The difficulty of this site is that it is greasy and charged at the same time. The target, 2-C-methyl-D-erythritol 2,4-cyclodiphosphate synthase, is an enzyme of the non-mevalonate route to isoprenoids. Its surface here offers hydrophobic side chains to cover, but lysines, arginines and glutamates stand among them. A binder has to bury the first group without leaving the second unpaired or facing its own charge.

Target sequence: MYVGIGYDIHRFVKDRKLILGGISFDHHSGLSGHSDADVVLHAIGDAILGAASLGDIGELFPDTDDKWKGISSQILLNKIMELVGEKGLHVNNVDVVFISQEPKISKQKKDMEKRISELLMVEPERVNVKATTNEGMDSIGRSESAAAQAVVTLTNNSKRS

Starting binder sequence: DEEESFNEAAFAAFMRDLAKMSIEKQIKFLETFIKYTVDMIKDVLEDPDPLSELALEFLESLARRLVRLLRAYARVLRRRRRRRRRRGRRRRR

The binder is a 93-residue minibinder whose first three helices supply the contacts. On the target, M121, V122 and P124 form a hydrophobic stretch, flanked by E118, E123 and R126. W68, I71 and I75 form a second greasy area, near K67 and K79. M81, H90 and N157 lie along a third edge.

In the starting model, the binder's helix 1 sets F11 and F14 against M121, and its D17 forms a salt bridge with the target's R126. Helix 2 brings F29 to P124, F33 to E118 and M121, and Y36 to K114 and E118. Helix 3 places L54 over K67, W68 and I71, and F58 over I75 and N78.

The interfaces are computer models, and every effect on binding is a prediction from scoring those models, not a measurement. Each round alters the parent, the best design so far, and a change is kept only if the prediction improves.

## Round 1: K25M and F33H

This round makes two changes in helix 2, K25M and F33H. Together they are predicted to weaken binding, so the parent stays as it was. K25 has no steady contact with the target, while F33 lies against E118 and M121. In the new model neither M25 nor H33 is placed with confidence. Histidine is smaller and more polar than phenylalanine, which probably suits the greasy side of M121 less well, though the pair does not show which change matters more.

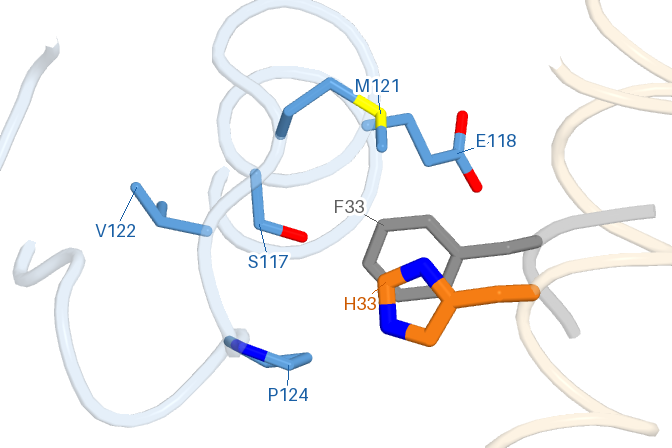
F33H beside the target's S117, E118, M121, V122 and P124, with the old side chain in gray, the new one in orange and the target residues in blue. Here and below, any dashes link polar atoms that lie close in one sampled model; the discussion ignores those that don't recur across predictions.

## Round 2: L54F and E57R

Both changes, L54F and E57R, fall in helix 3. The double variant is a much poorer predicted binder, and the parent is kept. L54 covers K67, W68 and I71, and E57 just reaches K79. Afterwards the model is unsure where either new side chain goes. One likely problem is charge: R57 brings a positive group to a neighborhood that already holds the target's K79. The share due to the larger F54 cannot be separated out.

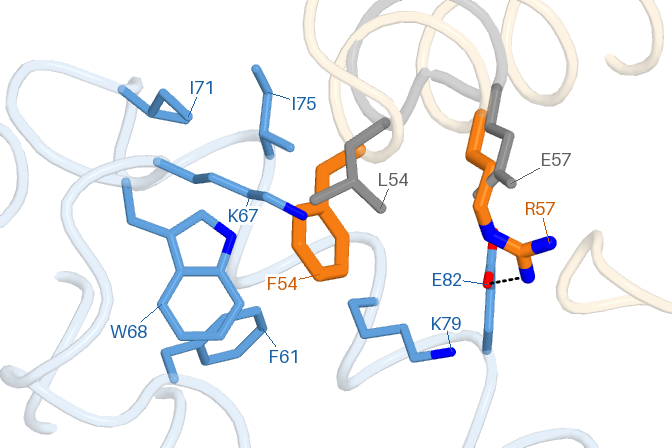
L54F and E57R near the target's F61, K67, W68, I71, I75, K79 and E82.

## Round 3: Y36N

Here helix 2 carries a single change, Y36N. Predicted affinity hardly moves, and the parent is not replaced. Y36 touches both K114 and E118; the shorter N36 keeps E118 and gives up K114. Since the prediction is level, the contact with K114 probably contributes little by itself.

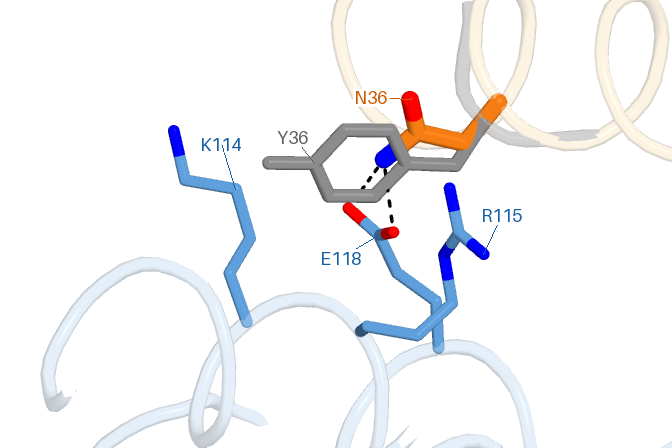
Y36N facing the target's K114, R115 and E118.

## Round 4: D17L

D17L replaces an acid in helix 1 with a greasy side chain. The change is predicted to impair binding and is not carried forward. D17 sits close to the target's E123, an unfavorable pairing of like charges, but it also makes a salt bridge with R126. L17 has no confident placement and no charge to offer R126. Losing that salt bridge is the likeliest reason for the decline, even though the repulsion from E123 goes with it.

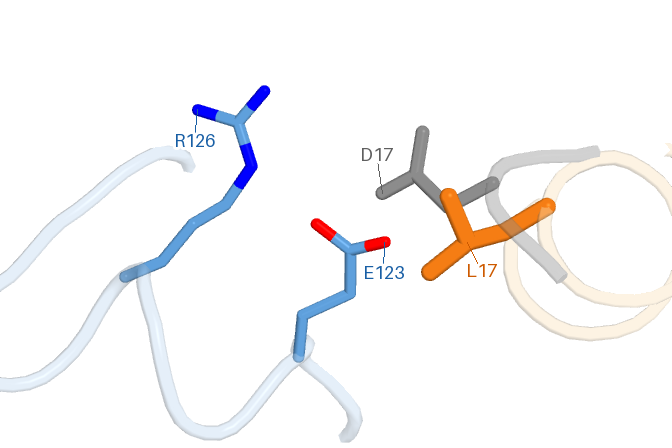
D17L next to the target's E123 and R126.

## Round 5: F29H and L54D

This round joins F29H in helix 2 to L54D in helix 3. The pair is predicted to bind about as well as the parent, which therefore stays. H29 keeps the contact with P124 and adds one with E123. D54 gives up K67, W68 and I71, but forms a salt bridge with K79. A9 also moves its contact from N157 to H90, and F58 gains Q74. The new salt bridge may offset the lost hydrophobic cover, but with two changes at once that remains a guess.

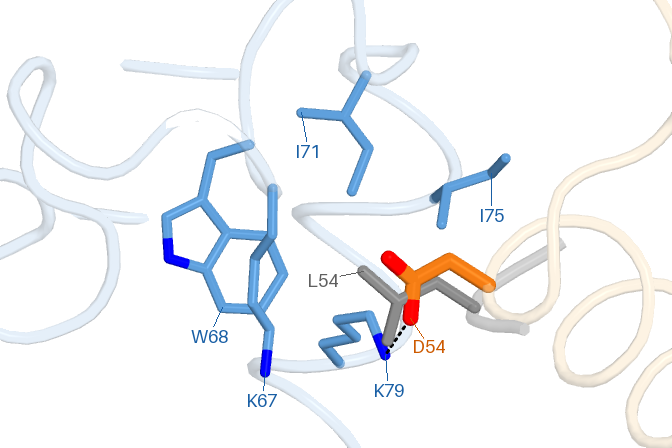
L54D among the target's K67, W68, I71, I75 and K79.

## Round 6: A9V and F58Y

A9V is in helix 1 and F58Y in helix 3. Together they are predicted to strengthen binding, and this design becomes the parent. A9 touches only N157; V9 reaches G88, H90 and N157, and its backbone hydrogen-bonds to N157. Y58 holds the same neighbors as F58, I75 and N78. Elsewhere, R16 gains a hydrogen bond to N157 and S61 one to N78. Valine's extra bulk plausibly fills space that alanine leaves open, but the two changes were not tested apart, so neither can claim the gain.

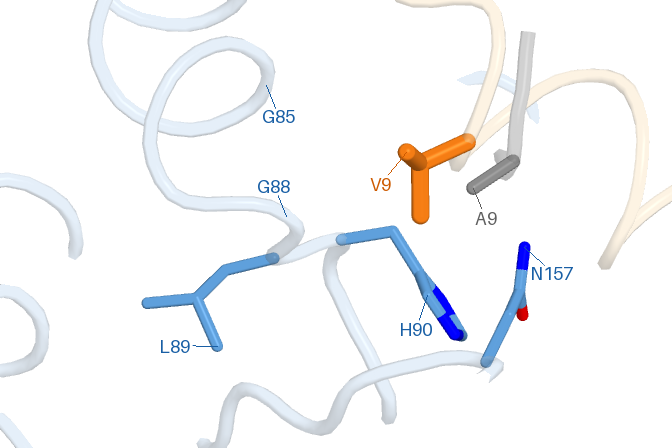
A9V beside the target's G85, G88, L89, H90 and N157.

## Round 7: N7M and A13K

The changes are N7M, in the loop before helix 1, and A13K, within that helix. Predicted binding falls sharply, and the parent is retained. In the parent, the side chain of N7 hydrogen-bonds to the backbone of M81 and L89 and also rests against M81. M7 only grazes N78, while K13 keeps A13's contact with H90. The whole binder shifts: V9 leaves G88 and H90, R16 loses its hydrogen bond to N157, and Y36 and M40 pick up new neighbors. Methionine is a poor substitute for asparagine's hydrogen bonds, which may be part of the cause; A13K could be another.

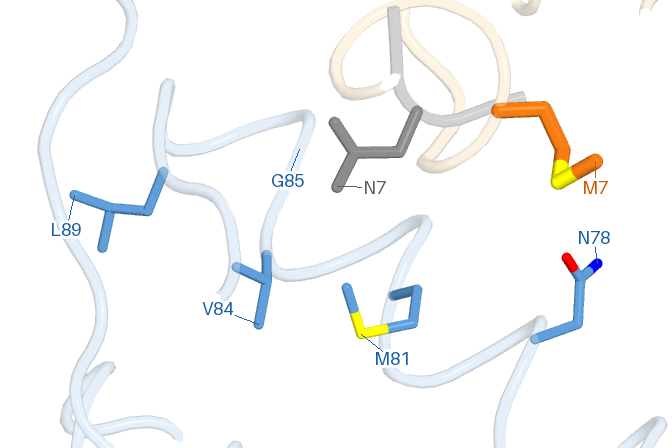
N7M near the target's N78, M81, V84, G85 and L89.

## Round 8: A10V and F11Y

Two neighbors in helix 1 change together, A10V and F11Y. The result is a poorer predicted binder, and the parent remains. A10 lies lightly against M81, H90, L120 and M121, whereas V10 settles on M121 alone. F11 had been resting on M121, but Y11 finds no steady contact. N7 loses its hold on M81, and F14 its contact with V122. A larger side chain at position 10 may crowd this close-fitting helix, although the added hydroxyl at position 11 could equally be to blame.

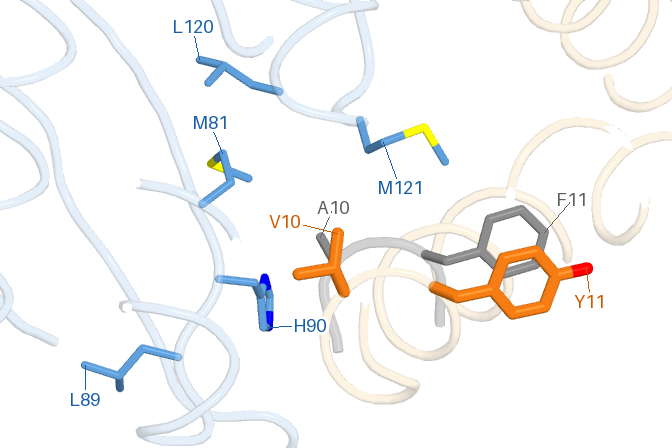
A10V and F11Y by the target's M81, L89, H90, L120 and M121.

## Round 9: D17N

D17N keeps the size of the helix 1 side chain almost unchanged but removes its charge. It is expected to reduce affinity, and the parent stands. N17 hydrogen-bonds to E123, yet the salt bridge between D17 and R126 is gone. N7 also loses its contact with M81, and S61 its hydrogen bond to N78. As with D17L, the missing negative charge opposite R126 is the probable cause.

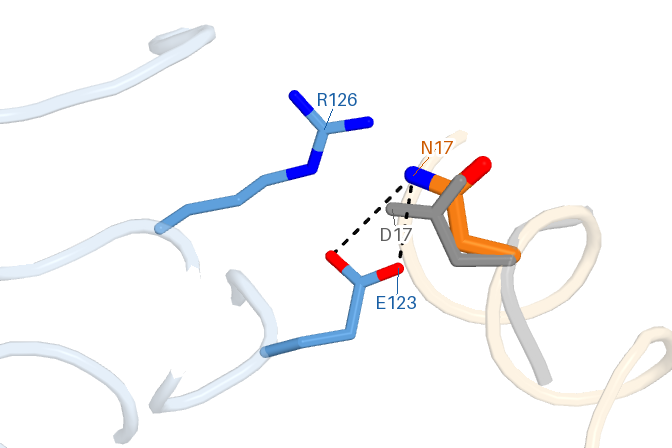
D17N opposite the target's E123 and R126.

## Round 10: S5Y

S5Y puts a large aromatic ring in the loop ahead of helix 1. Binding is predicted to weaken, so the change is dropped. S5 brushes N78 and E82; for all its size, Y5 only brushes E82. S61 loses its hydrogen bond to N78. The added bulk apparently finds no useful surface to cover here.

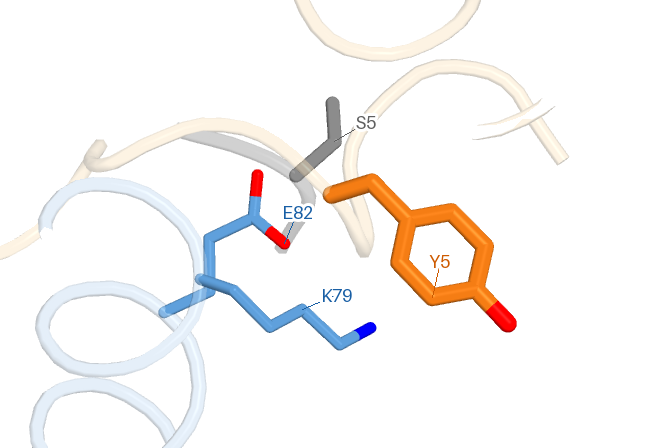
S5Y near the target's K79 and E82.

## Round 11: A10L

A10L enlarges one small side chain in helix 1 and alters nothing else. It is predicted to weaken binding severely, and the parent is unchanged. L10 gains a firm contact with M121, and F6 and M40 touch G85 and L119. In exchange, N7 loses both its hydrogen bond to the backbone of M81 and its contact with that residue, and V9 leaves G88. Leucine is probably too large for this spot, so that one new contact costs several old ones.

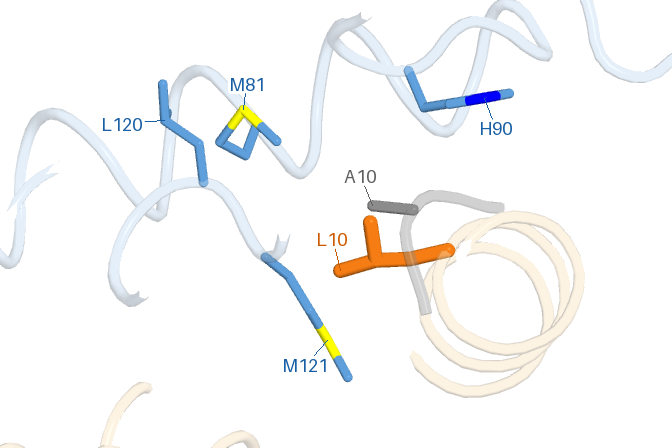
A10L amid the target's M81, H90, L120 and M121.

## Round 12: S61Q

In helix 3, S61Q lengthens a polar side chain. The variant is a poorer predicted binder and is set aside. S61 hydrogen-bonds to N78, and Q61 does so to both N78 and E82. V9 and A10 gain contacts too, with G85 and M121. On contacts alone this should look better, so they do not explain the result.

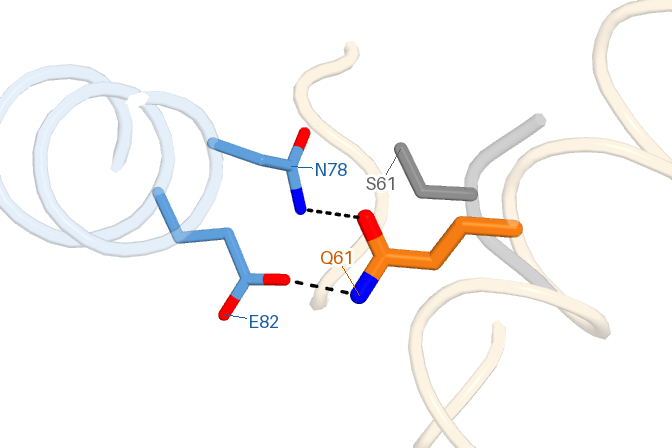
S61Q reaching toward the target's N78 and E82.

## Round 13: E4S and A13D

E4S lies in the leading loop and A13D in helix 1. Together they are predicted to impair binding badly, and the parent is kept. E4 grazes E82 and E86, and S4 just E82. D13 still touches H90 and adds a hydrogen bond to it. Meanwhile N7 loses its contact with M81, and S61 its hydrogen bond to N78. The contacts at the two altered positions do not account for so large a drop, and the pair cannot be untangled.

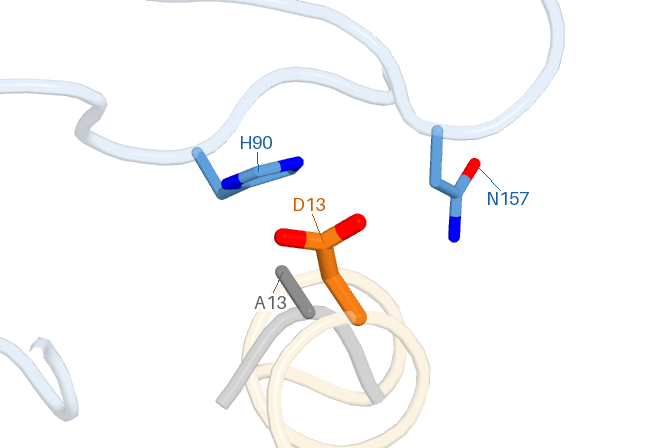
A13D beside the target's H90 and N157.

## Round 14: A10G and F14Y

Helix 1 takes two changes, A10G and F14Y. Their combined effect is a large predicted loss of affinity, so neither is carried forward. G10 has no steady contact, and Y14 merely skims H90 and M121, where F14 had rested on M121 and V122. The binder shifts as a whole: V9 leaves G88 and H90, and like charges approach each other at K35 with K114 and at D39 with E118. Glycine tends to loosen a helix, and tyrosine is more polar than phenylalanine; either could contribute.

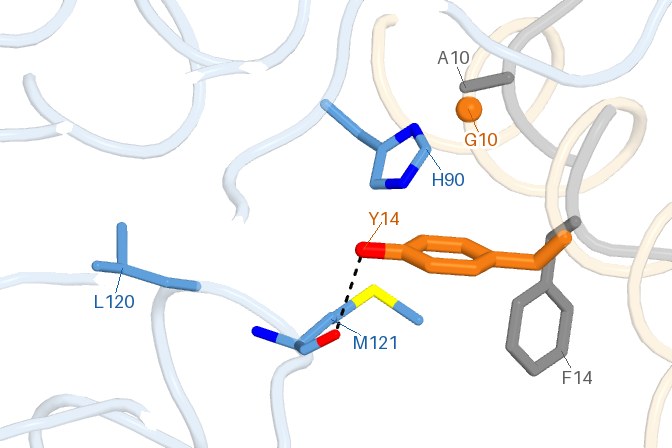
A10G and F14Y near the target's H90, L120 and M121, with the old binder laid onto the new pose.

## Round 15: Y36F

Y36F removes one hydroxyl from helix 2. The change is predicted to improve binding, and it enters the parent. Y36 now touches R115 and E118; F36 keeps both and adds L119. L69 also gains M121, while R16 loses its hydrogen bond to N157. A less polar ring probably sits more comfortably beside L119.

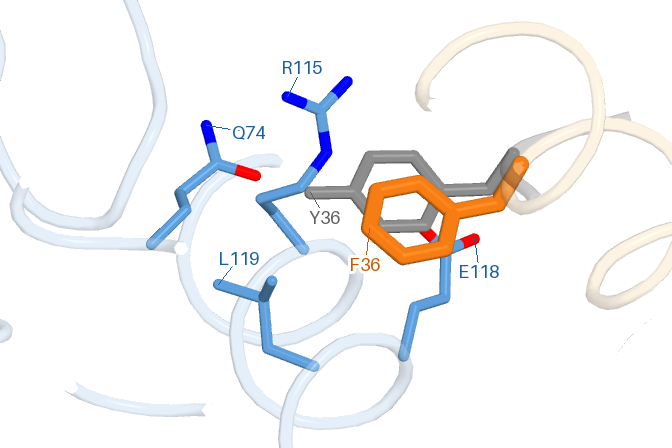
Y36F with the target's Q74, R115, E118 and L119.

## Round 16: E3K and F29M

E3K is near the start of the chain, and F29M is in helix 2. The pair is expected to enhance affinity and becomes part of the parent. E3 has no steady contact, and K3 comes near K79, a like charge that would not be expected to help. M29 keeps F29's contact with P124, and R16 regains its hydrogen bond to N157. The local contacts do not clearly explain the gain, nor show which change brings it.

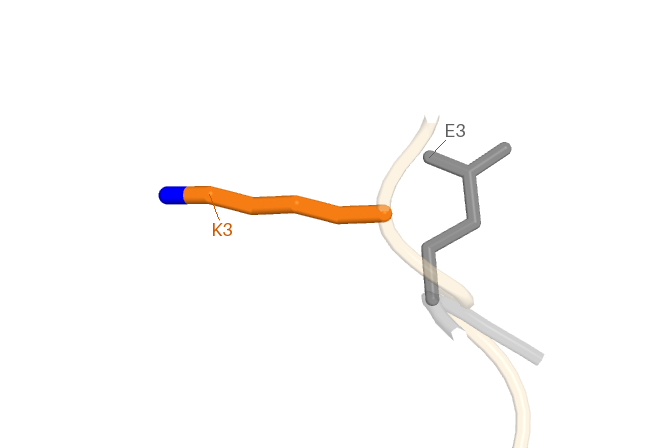
E3K, with no target residue close enough to be drawn.

## Round 17: F6M

F6M swaps an aromatic side chain for a flexible one in the leading loop. It is predicted to weaken binding, and the parent stays in place. F6 lightly touches E82, whereas M6 rests against E86. K3 also moves away from K79, which ought to relieve a repulsion. The contacts therefore leave the decline unexplained.

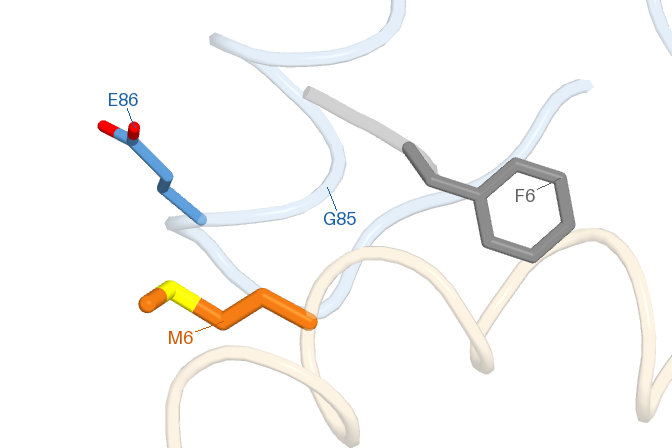
F6M near the target's G85 and E86, with the old binder laid onto the new pose.

## The best design

The best design is the parent left standing after round 17. It carries E3K, A9V, F29M, Y36F and F58Y, and is predicted to bind far better than the starting design.

Final binder sequence: DEKESFNEVAFAAFMRDLAKMSIEKQIKMLETFIKFTVDMIKDVLEDPDPLSELALEYLESLARRLVRLLRAYARVLRRRRRRRRRRGRRRRR

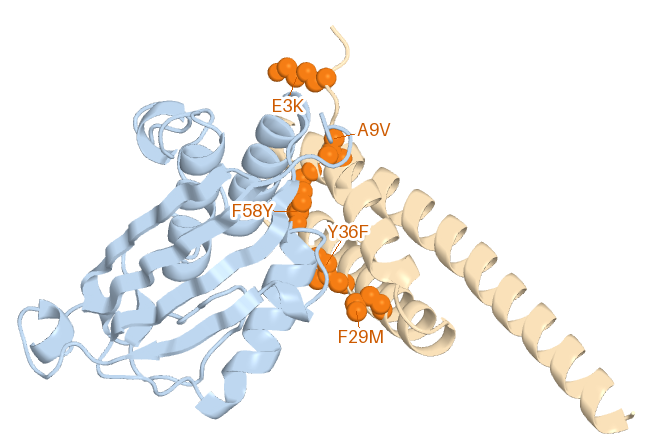
The whole final complex, with the target in pale blue, the binder in pale orange and the side chains that differ from the start as orange spheres.

## What this target wants from a binder

The predictions favor a hydrophobic core around the target's M121, built by F11, F14 and F33 of the binder. Changes at all three score worse, but always alongside a second change, so the case for each is suggestive. At position 36 a phenylalanine beside L119 does best; asparagine was merely neutral in an earlier parent. Position 29, against P124, appears tolerant: histidine and methionine both appeared in pairs that did no predicted harm.

The clearest polar requirement is a negative charge at position 17, facing R126. Leucine and asparagine each fail there as single changes, despite the nearby E123. N7, which hydrogen-bonds to the backbone of M81, also looks worth keeping, though its only replacement came with A13K.

Small side chains suit the tightly packed part of helix 1. Leucine at position 10 is harmful alone, and valine and glycine fare badly in company, so alanine is the safest choice. Position 13 also seems to prefer alanine, since lysine and aspartate both sat in strongly weakened pairs. Position 9, by contrast, accepts valine, in a pair that improved the prediction.

On helix 3, Y58 belongs to the improved design, and serine at 61 is preferred to glutamine. L54 covers W68 and I71 well, but aspartate there, paired with F29H, came out even, so leucine is not proven essential. E57 ends up in a salt bridge with K79, which makes a positive charge at that position a doubtful choice. In the leading loop, S5 and F6 are best left alone.

Above all, the predictions advise against adding bulk or contacts for their own sake: A10L and S61Q both gain contacts and are still predicted to bind less well.